# Designing a minibinder for a DUF960 domain-containing protein from Eubacteriales

Target sequence: MFDRERYLTKGVAKEIEVEMQILLWSLVDNLQPPKDYLQVFELLKLSNGSTRIVHTQEEPEYRSEISVDIEVSKERLKIFIIDSGEYSTMLLSSEY

Starting binder sequence: NNENRLTVRIYPLPDGFRVEIEAGGRPLTPVDVLNPERRYSDAELRRIAERLARIFGPLAAPNGVKEVRAELIQ

Computed backbone of the complex, before any changes:
Amino acid sequence: MFDRERYLTKGVAKEIEVEMQILLWSLVDNLQPPKDYLQVFELLKLSNGSTRIVHTQEEPEYRSEISVDIEVSKERLKIFIIDSGEYSTMLLSSEY
Amino acid sequence: NNENRLTVRIYPLPDGFRVEIEAGGRPLTPVDVLNPERRYSDAELRRIAERLARIFGPLAAPNGVKEVRAELIQ
Repeated sequence: MFDRERYLTKGVAKEIEVEMQILLWSLVDNLQPPKDYLQVFELLKLSNGSTRIVHTQEEPEYRSEISVDIEVSKERLKIFIIDSGEYSTMLLSSEY
Repeated sequence: NNENRLTVRIYPLPDGFRVEIEAGGRPLTPVDVLNPERRYSDAELRRIAERLARIFGPLAAPNGVKEVRAELIQ
């Protein structure tokens, strides 16, 4: 799971810096199996310019929270990483 | 491992680049950044590697990263 080709949408390419893209993929890869097909990331802009990342999946239930020095343009973004079997996709929740 | 080392290696690909990160002696899964509409210079790739080190360093070695290595692999 999440071990085939990886795609991202144009919306992610425009809104999310490469370093954040790399970090989000690494958070999925470091997640202990079994993994849910849907990985959810909420990116919250902090007053100091950093971003809080809340990573969740539903089954098995998992939640983590970290802060990183990567800026996002919006106060709040929700990102999905979805495994579709033969490939995985990173997309904005607004693109779902 | 008890190493306080972070290594970022960048490998060029036809339509982008691959990133390999080893943090605290543990290799992370490689990540491919593919975008045929975007070309990255060596200077840009080095800046990306430096930013990745700042991001992953505290996560991998909370007591401080002693060595950061960023390489462009031809």

All structures and binding effects described here come from computation, and none has been measured.

## The third strand and outlying positions

Round 1. The reference, meaning the best design so far, is initially the starting binder. Its Val31, on strand 3, touches target Trp25, while its loop residue Lys66 has no steady partner. Should I expect p.Val31Met with p.Lys66Arg to leave binding intact, or change it?

Result: Change it greatly for the better, by prediction, and both swaps are kept. Met31 reaches target Ile22 and Ser26 as well as Trp25, while Arg66 finds no partner. Methionine's longer, flexible chain probably covers the target helix better, though neither swap is tested alone.

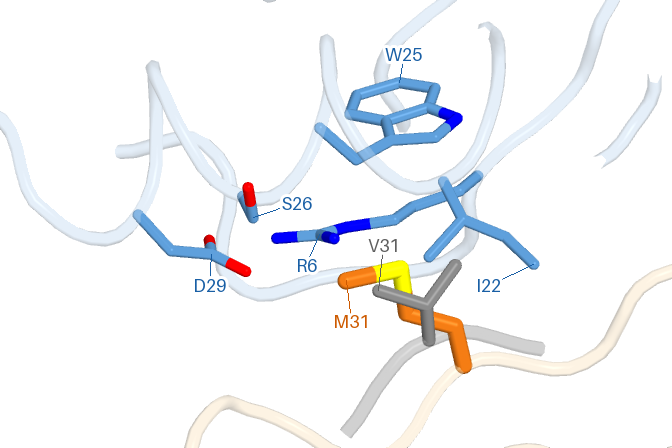
Position 31 in p.Val31Met, with the old side chain gray, the new one orange and target Arg6, Ile22, Trp25, Ser26 and Asp29 blue. The close-ups each come from a single predicted structure, whose polar contacts are dashed; the text goes by what most predictions agree on, which may be fewer bonds.

Round 2. Binder Thr29, on strand 3, only grazes target Arg6 and Asp29. Following p.Thr29Lys, how does the binder compare with the reference?

Result: It is predicted to bind better and becomes the reference. Lys29 rests against target Asp29, whose opposite charge may outweigh repulsion from nearby Arg6.

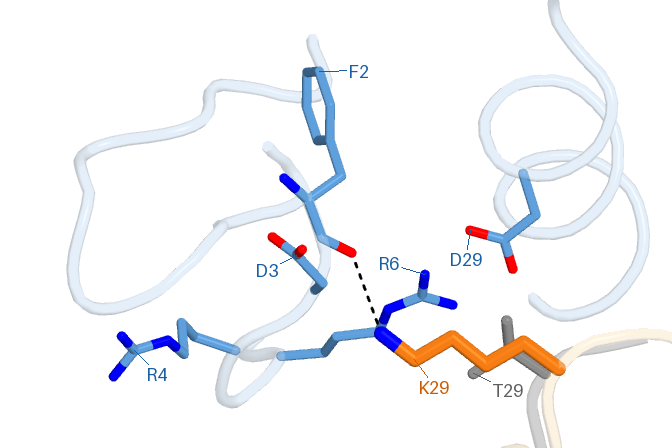
The swap p.Thr29Lys beside target Phe2, Asp3, Arg4, Arg6 and Asp29.

Round 3. Gln74, at the binder's C-terminus, has no lasting contact with the target. What's p.Gln74Asn likely to do to binding?

Result: Likely nothing, the prediction says, so the reference stands. Asn74 also stays clear of the target, which presumably makes the shorter amide immaterial.

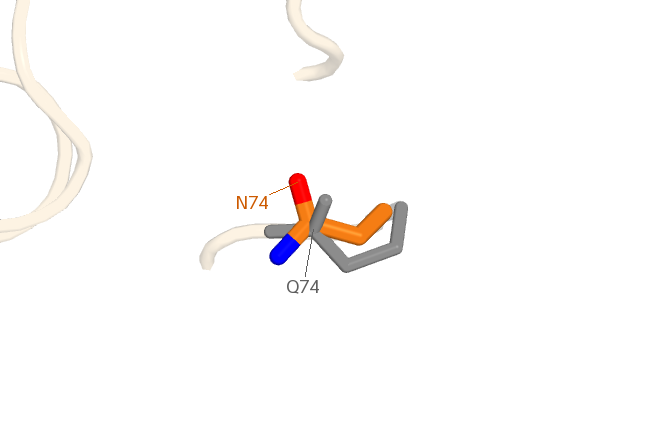
The swap p.Gln74Asn, with no target residue near enough to draw.

Round 4. Binder Lys29 lies by target Asp29 and Arg6, whereas the binder's helix residues Pro58 and Asn63 and its terminal Gln74 have no steady partners. Should I expect p.Lys29Thr, p.Pro58Ala, p.Asn63Ala and p.Gln74Asn together to change binding?

Result: Yes, for the better in the model, and all four are carried forward. None of the new residues holds a contact. Binder Leu59 gains target Val68, while binder Val33 and Ile55 lose Val18 and Glu19 respectively. Alanine suits helices and may steady this one, but no swap can take individual credit. Lys29 is apparently dispensable in this setting.

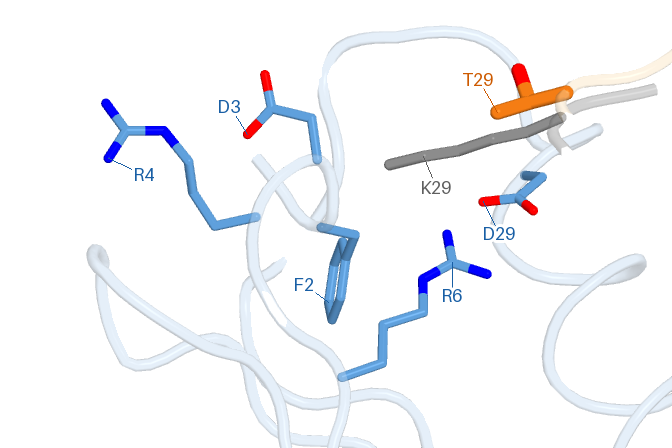
The swap p.Lys29Thr beside target Phe2, Asp3, Arg4, Arg6 and Asp29.

## The binder's helix and its neighbors

Round 5. Binder Ile55, in the helix, leans on Ile70 in a target loop. Following p.Ile55Ala, how does binding compare with the reference?

Result: Predicted binding is worse, and the swap is dropped. Ala55 still touches Ile70, but binder Arg51 loses its hydrogen bond to the Asp69 backbone and binder Phe56 leaves Ile22. A new salt bridge from binder Arg54 to Asp69 seems not to make up for the lost hydrophobic bulk.

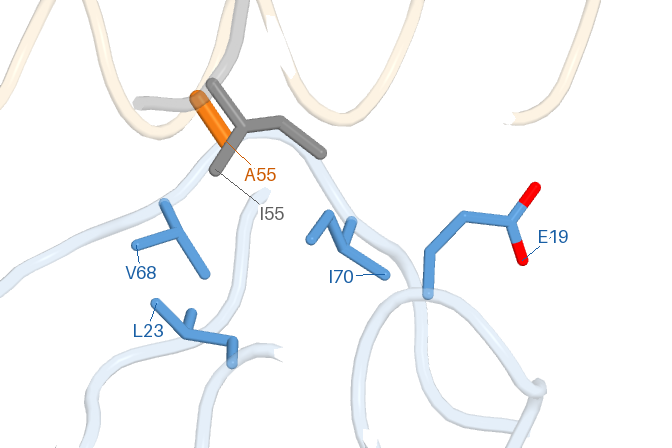
The swap p.Ile55Ala with target Glu19, Leu23, Val68 and Ile70.

Round 6. In the binder's helix, Leu52 sits against target Glu19 and Ile22, and Phe56 covers Ile22, Leu23 and Ser26. What are p.Leu52Asn and p.Phe56Ile together likely to do?

Result: Likely little to predicted binding, so the reference stays. Asn52 keeps both neighbors and hydrogen-bonds to the Glu19 backbone, while Ile56 only skims its patch. Binder Leu28 and Thr29 gain contacts, with target Asp29 and with Asp3 and Arg6 respectively, perhaps offsetting losses at binder Met31, Val33 and Leu59.

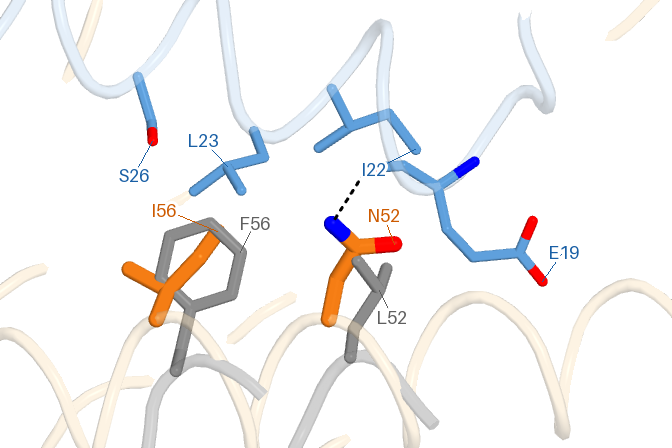
The swaps p.Leu52Asn and p.Phe56Ile with target Glu19, Ile22, Leu23 and Ser26.

Round 7. On binder strand 3, Leu28 brushes target Asn30 and Val33 touches Ile22. In the helix, Arg51 forms salt bridges with target Glu17 and Glu19, touches Ile70 and hydrogen-bonds to the Asp69 backbone, while Leu59 meets Ile66 and Val68. Should I expect p.Leu28Arg, p.Val33Thr, p.Arg51Met and p.Leu59Trp to leave binding intact?

Result: No, the computed outcome is far worse, and the set is discarded. The binder cannot be placed reliably, so its new contacts are unknown. Methionine cannot reproduce arginine's polar bonds and tryptophan may crowd its site, but blame cannot be assigned.

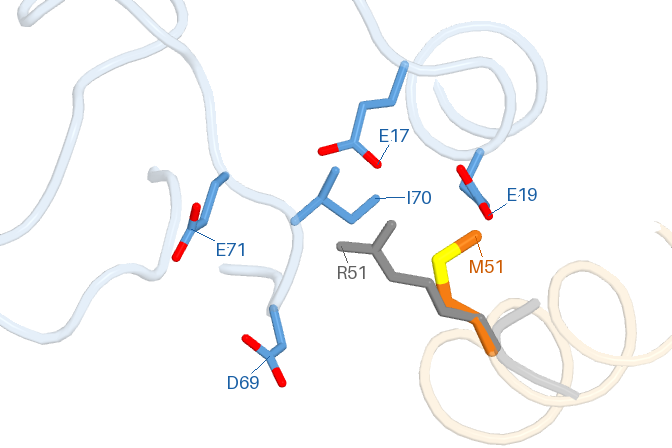
The swap p.Arg51Met, with the variant overlaid on the earlier pose, near target Glu17, Glu19, Asp69, Ile70 and Glu71.

Round 8. Binder Ile48 contacts target Val18 and Glu19, a helical turn from Arg51, which links Glu17 and Glu19 to the Asp69–Ile70 loop. Following p.Ile48Phe and p.Arg51Asn, how does the binder compare?

Result: It is expected to bind worse than the reference, which remains. Phe48 keeps the same partners. Asn51 hydrogen-bonds to Glu19 but gives up the salt bridges and the loop, suggesting that it is too short, though Phe48 could share responsibility.

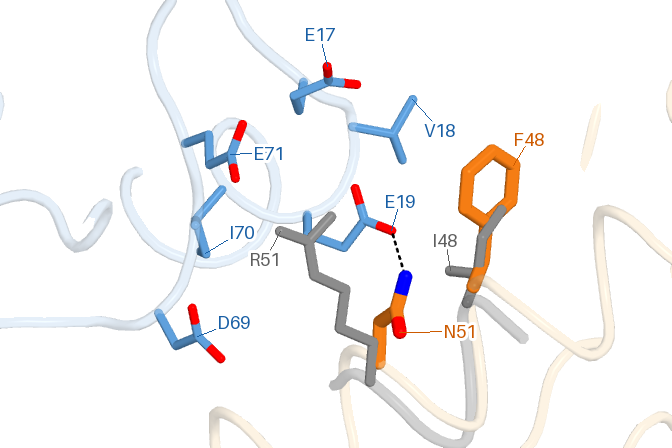
The swaps p.Arg51Asn and p.Ile48Phe with target Glu17, Val18, Glu19, Asp69, Ile70 and Glu71.

Round 9. Binder Leu52 lies against target Glu19 and Ile22. What's p.Leu52Asn alone likely to do to binding?

Result: Likely diminish it greatly, according to the model, so Leu52 stays. Asn52 again bonds to the Glu19 backbone and keeps both neighbors, while binder Leu59 loses Val68. Placing a polar amide against Ile22 may be costly. In round 6, p.Phe56Ile apparently offset that cost, in a way the contacts do not settle.

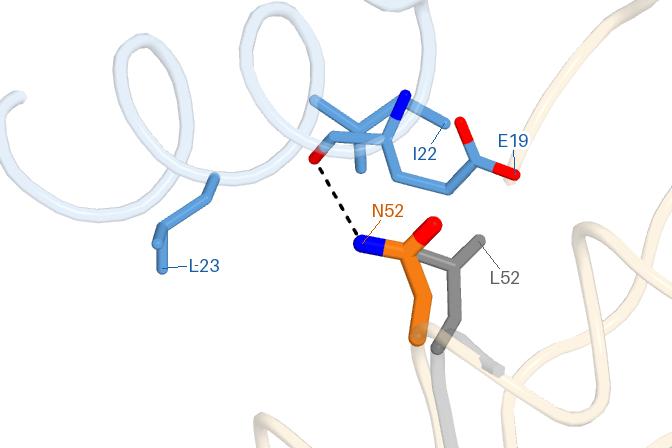
The swap p.Leu52Asn with target Glu19, Ile22 and Leu23.

Round 10. Binder Leu28 lightly touches target Asn30, and binder Phe56 spans Ile22, Leu23 and Ser26. Should I expect p.Leu28His with p.Phe56Tyr to leave binding intact, or change it?

Result: Leave it about intact, by prediction, and the reference is unchanged. His28 has no steady partner. Tyr56 retains Leu23 and Ser26 and trades contact with Ile22 for a hydrogen bond to Ser26, plausibly an even exchange.

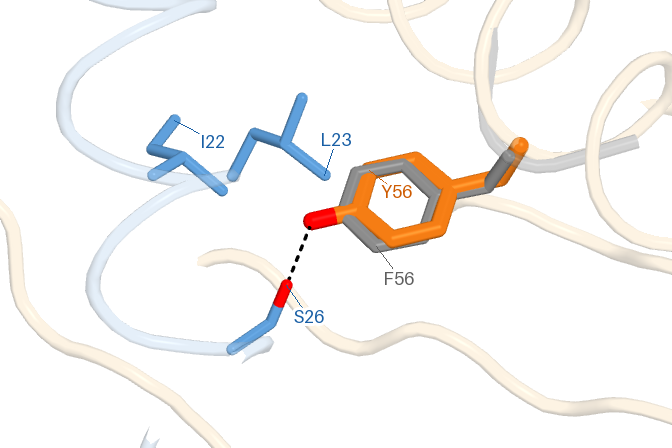
The swap p.Phe56Tyr with target Ile22, Leu23 and Ser26.

Round 11. Tyr40, in a binder loop, grazes target Val18. Along the binder's helix, Arg51 engages Glu17, Glu19, Asp69 and Ile70, Leu52 meets Glu19 and Ile22, and Leu59 meets Ile66 and Val68. Following p.Tyr40His, p.Arg51Gln, p.Leu52Gln and p.Leu59Val, how does binding compare?

Result: Modelled binding is far worse, and nothing is kept. His40 still grazes Val18, Gln51 retains only Glu19, and Val59 only Ile66. Gln52 touches Ile22 and bonds to the Glu19 backbone. These combined losses along the helix probably outweigh new hydrogen bonds from binder Arg26 to target Asp29 and Asn30.

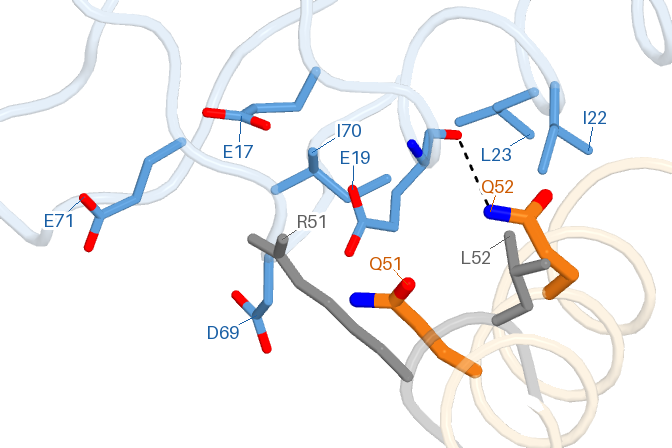
The swaps p.Arg51Gln and p.Leu52Gln with target Glu17, Glu19, Ile22, Leu23, Asp69, Ile70 and Glu71.

Round 12. Binder Val33 touches target Ile22, and binder Ile55 touches Ile70. What are p.Val33Leu and p.Ile55Lys likely to do?

Result: Likely diminish binding sharply in the prediction, so both are dropped. The binder shifts, leaving Leu33 only glancing contacts and bringing binder Leu34 against target Glu5 and Arg6. Lys55 reaches Glu19, Ile70 and the Asp69 backbone, but binder Phe17, Met31 and Ile48 each lose a partner. A charge at a hydrophobic position may drive the shift, though it is not tested alone.

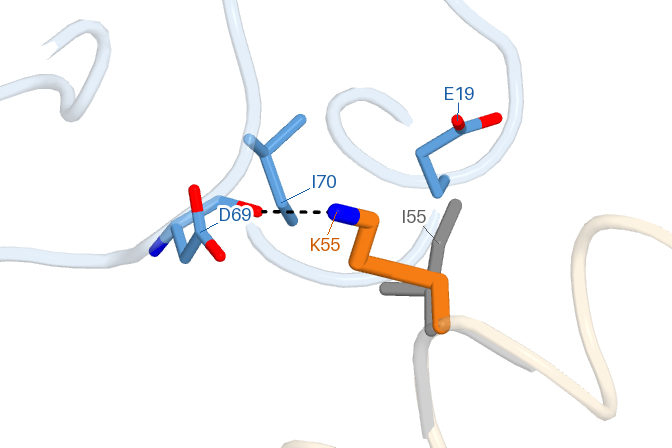
The swap p.Ile55Lys, with the old binder overlaid on the new pose, near target Glu19, Asp69 and Ile70.

Round 13. Binder Arg51 ties target Glu17 and Glu19 to Asp69 and Ile70, and binder Leu59 touches Ile66 and Val68. Should I expect p.Arg51His with p.Leu59Tyr to change binding?

Result: Yes, for the worse as computed, and the reference holds. His51 loses the salt bridges but hydrogen-bonds to Glu19 and keeps both loop contacts. Tyr59 retains only Ile66, so its ring may fit this hydrophobic strand poorly.

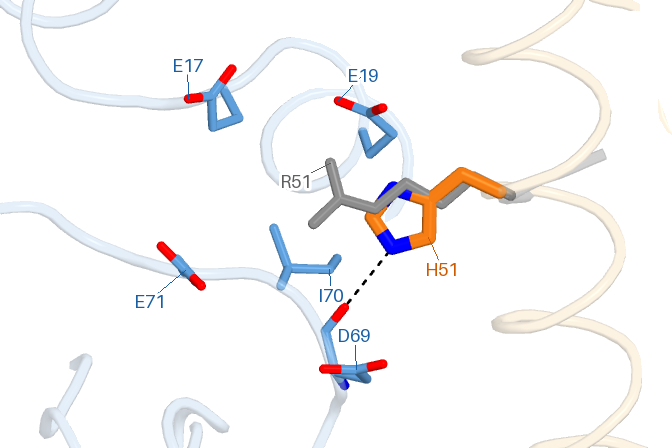
The swap p.Arg51His with target Glu17, Glu19, Asp69, Ile70 and Glu71.

## Across the strand, loop and helix

Round 14. Binder Met31 covers target Ile22, Trp25 and Ser26, and binder Phe56 covers Ile22, Leu23 and Ser26. Following p.Met31Ile and p.Phe56His, how does the binder compare?

Result: It is predicted to bind worse, and neither swap survives. Ile31 misses Ser26, while His56 hydrogen-bonds to Ser26 but leaves Ile22. Tyr56 made that same trade in round 10 without an overall penalty, so isoleucine's shorter reach or histidine's smaller, more polar ring could be responsible.

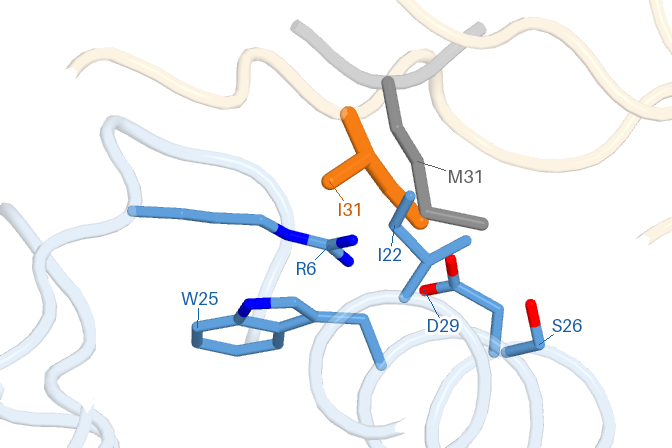
The swap p.Met31Ile with target Arg6, Ile22, Trp25, Ser26 and Asp29.

Round 15. Arg38, in a binder loop, has no stable target partner. What's p.Arg38His likely to do?

Result: Likely nothing to computed binding, so Arg38 remains. His38 is also out of contact, which probably explains the tolerance, although binder Val33 picks up target Val18.

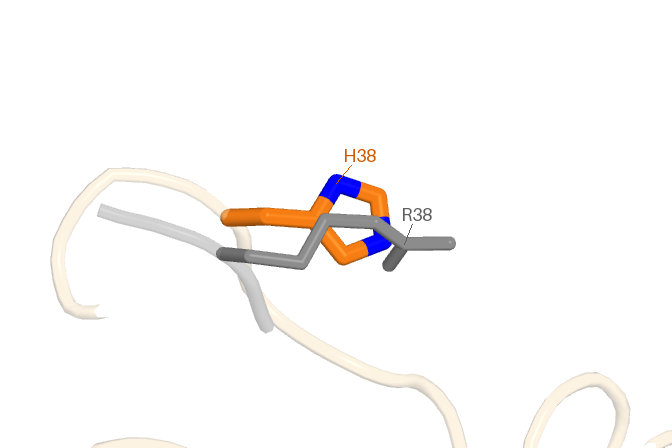
The swap p.Arg38His, with no target residue close enough to show.

Round 16. Binder Pro30, on strand 3, makes no steady contact, while binder Arg51 engages target Glu17, Glu19, Asp69 and Ile70. Should I expect p.Pro30Lys with p.Arg51His to leave binding intact, or change it?

Result: Change it for the better, in the model, and this becomes the reference. His51 again holds Glu19, Asp69 and Ile70. Lys30 has no partner, but removing proline may free the strand: binder Leu28 gains a backbone hydrogen bond to target Asn30, and Thr29 bonds to Ser26. Binder Met31 loses Ser26 and Phe56 loses Ile22. Neither swap is isolated, but the contrast with round 13 casts suspicion on Tyr59 there.

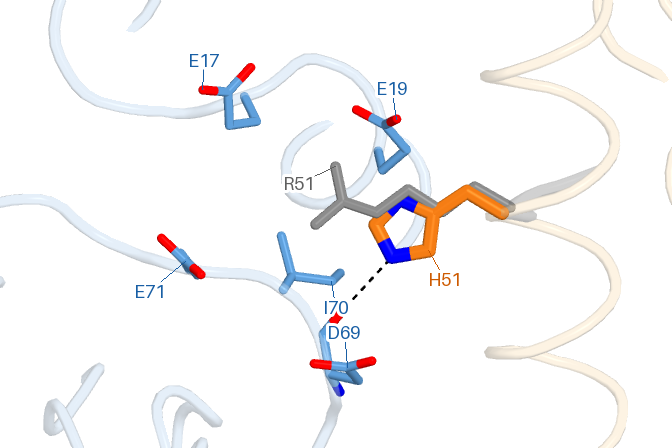
The swap p.Arg51His among target Glu17, Glu19, Asp69, Ile70 and Glu71.

Round 17. Binder Val33 rests on target Ile22. Following p.Val33Leu alone, how does the binder compare with the reference?

Result: It is expected to bind comparably, so Val33 stays. Leu33 adds contact with target Val18 to no evident benefit. This tolerance points toward Lys55 as the trouble in round 12, although the reference has since changed.

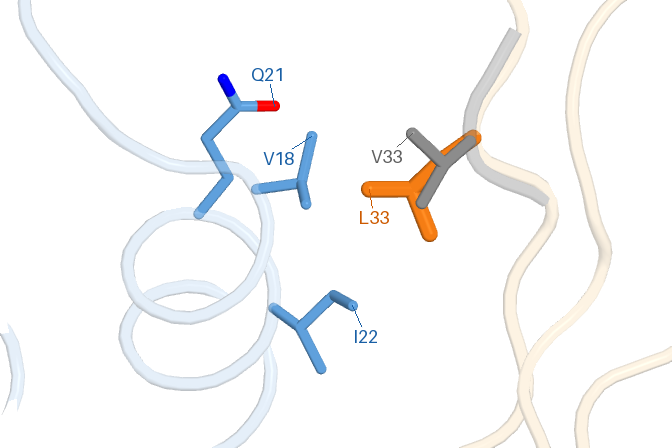
The swap p.Val33Leu with target Val18, Gln21 and Ile22.

## The whole interface

The best design comes from round 16 and is predicted to bind far better than the starting binder, with a confidently modelled interface. It carries p.Pro30Lys, p.Val31Met, p.Arg51His, p.Pro58Ala, p.Asn63Ala, p.Lys66Arg and p.Gln74Asn.

Final binder sequence: NNENRLTVRIYPLPDGFRVEIEAGGRPLTKMDVLNPERRYSDAELRRIAEHLARIFGALAAPAGVREVRAELIN

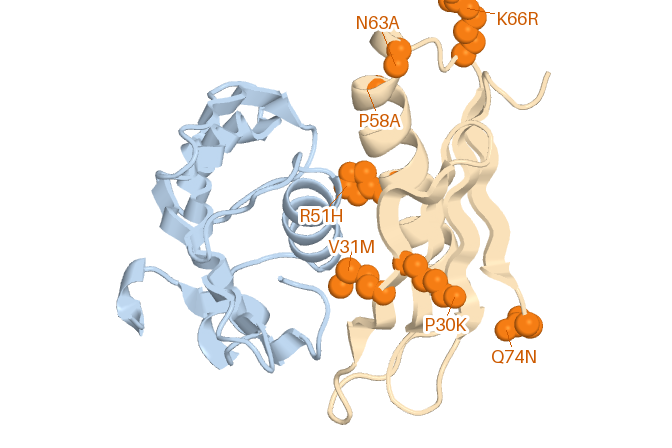
The final complex, with the target pale blue, the binder pale orange and side chains that differ from the start as orange spheres.

The predictions favor hydrophobic cover for the target helix around Val18, Ile22, Leu23 and Trp25, supplied by binder Phe17, Val19, Met31, Val33, Ile48, Leu52 and Phe56. Long, flexible methionine appears to suit position 31, while leucine at 33 and, in one pairing, tyrosine at 56 are tolerated. Binder Ile55 and Leu59 provide medium-sized aliphatic chains for target Ile66, Val68 and Ile70.

At the polar edges, the predictions favor arginine or histidine at binder position 51, linking target Glu19 to the Asp69 backbone, so salt bridges seem optional. The best design also hydrogen-bonds its third strand to target Ser26 and Asn30.

They disfavor shrinking Ile55 to alanine or replacing Leu52 alone with asparagine. With less certainty, because these swaps come in groups, they also argue against lysine at 55, valine or large aromatics at 59, and side chains at 51 that cannot hold both Glu19 and the target's loop.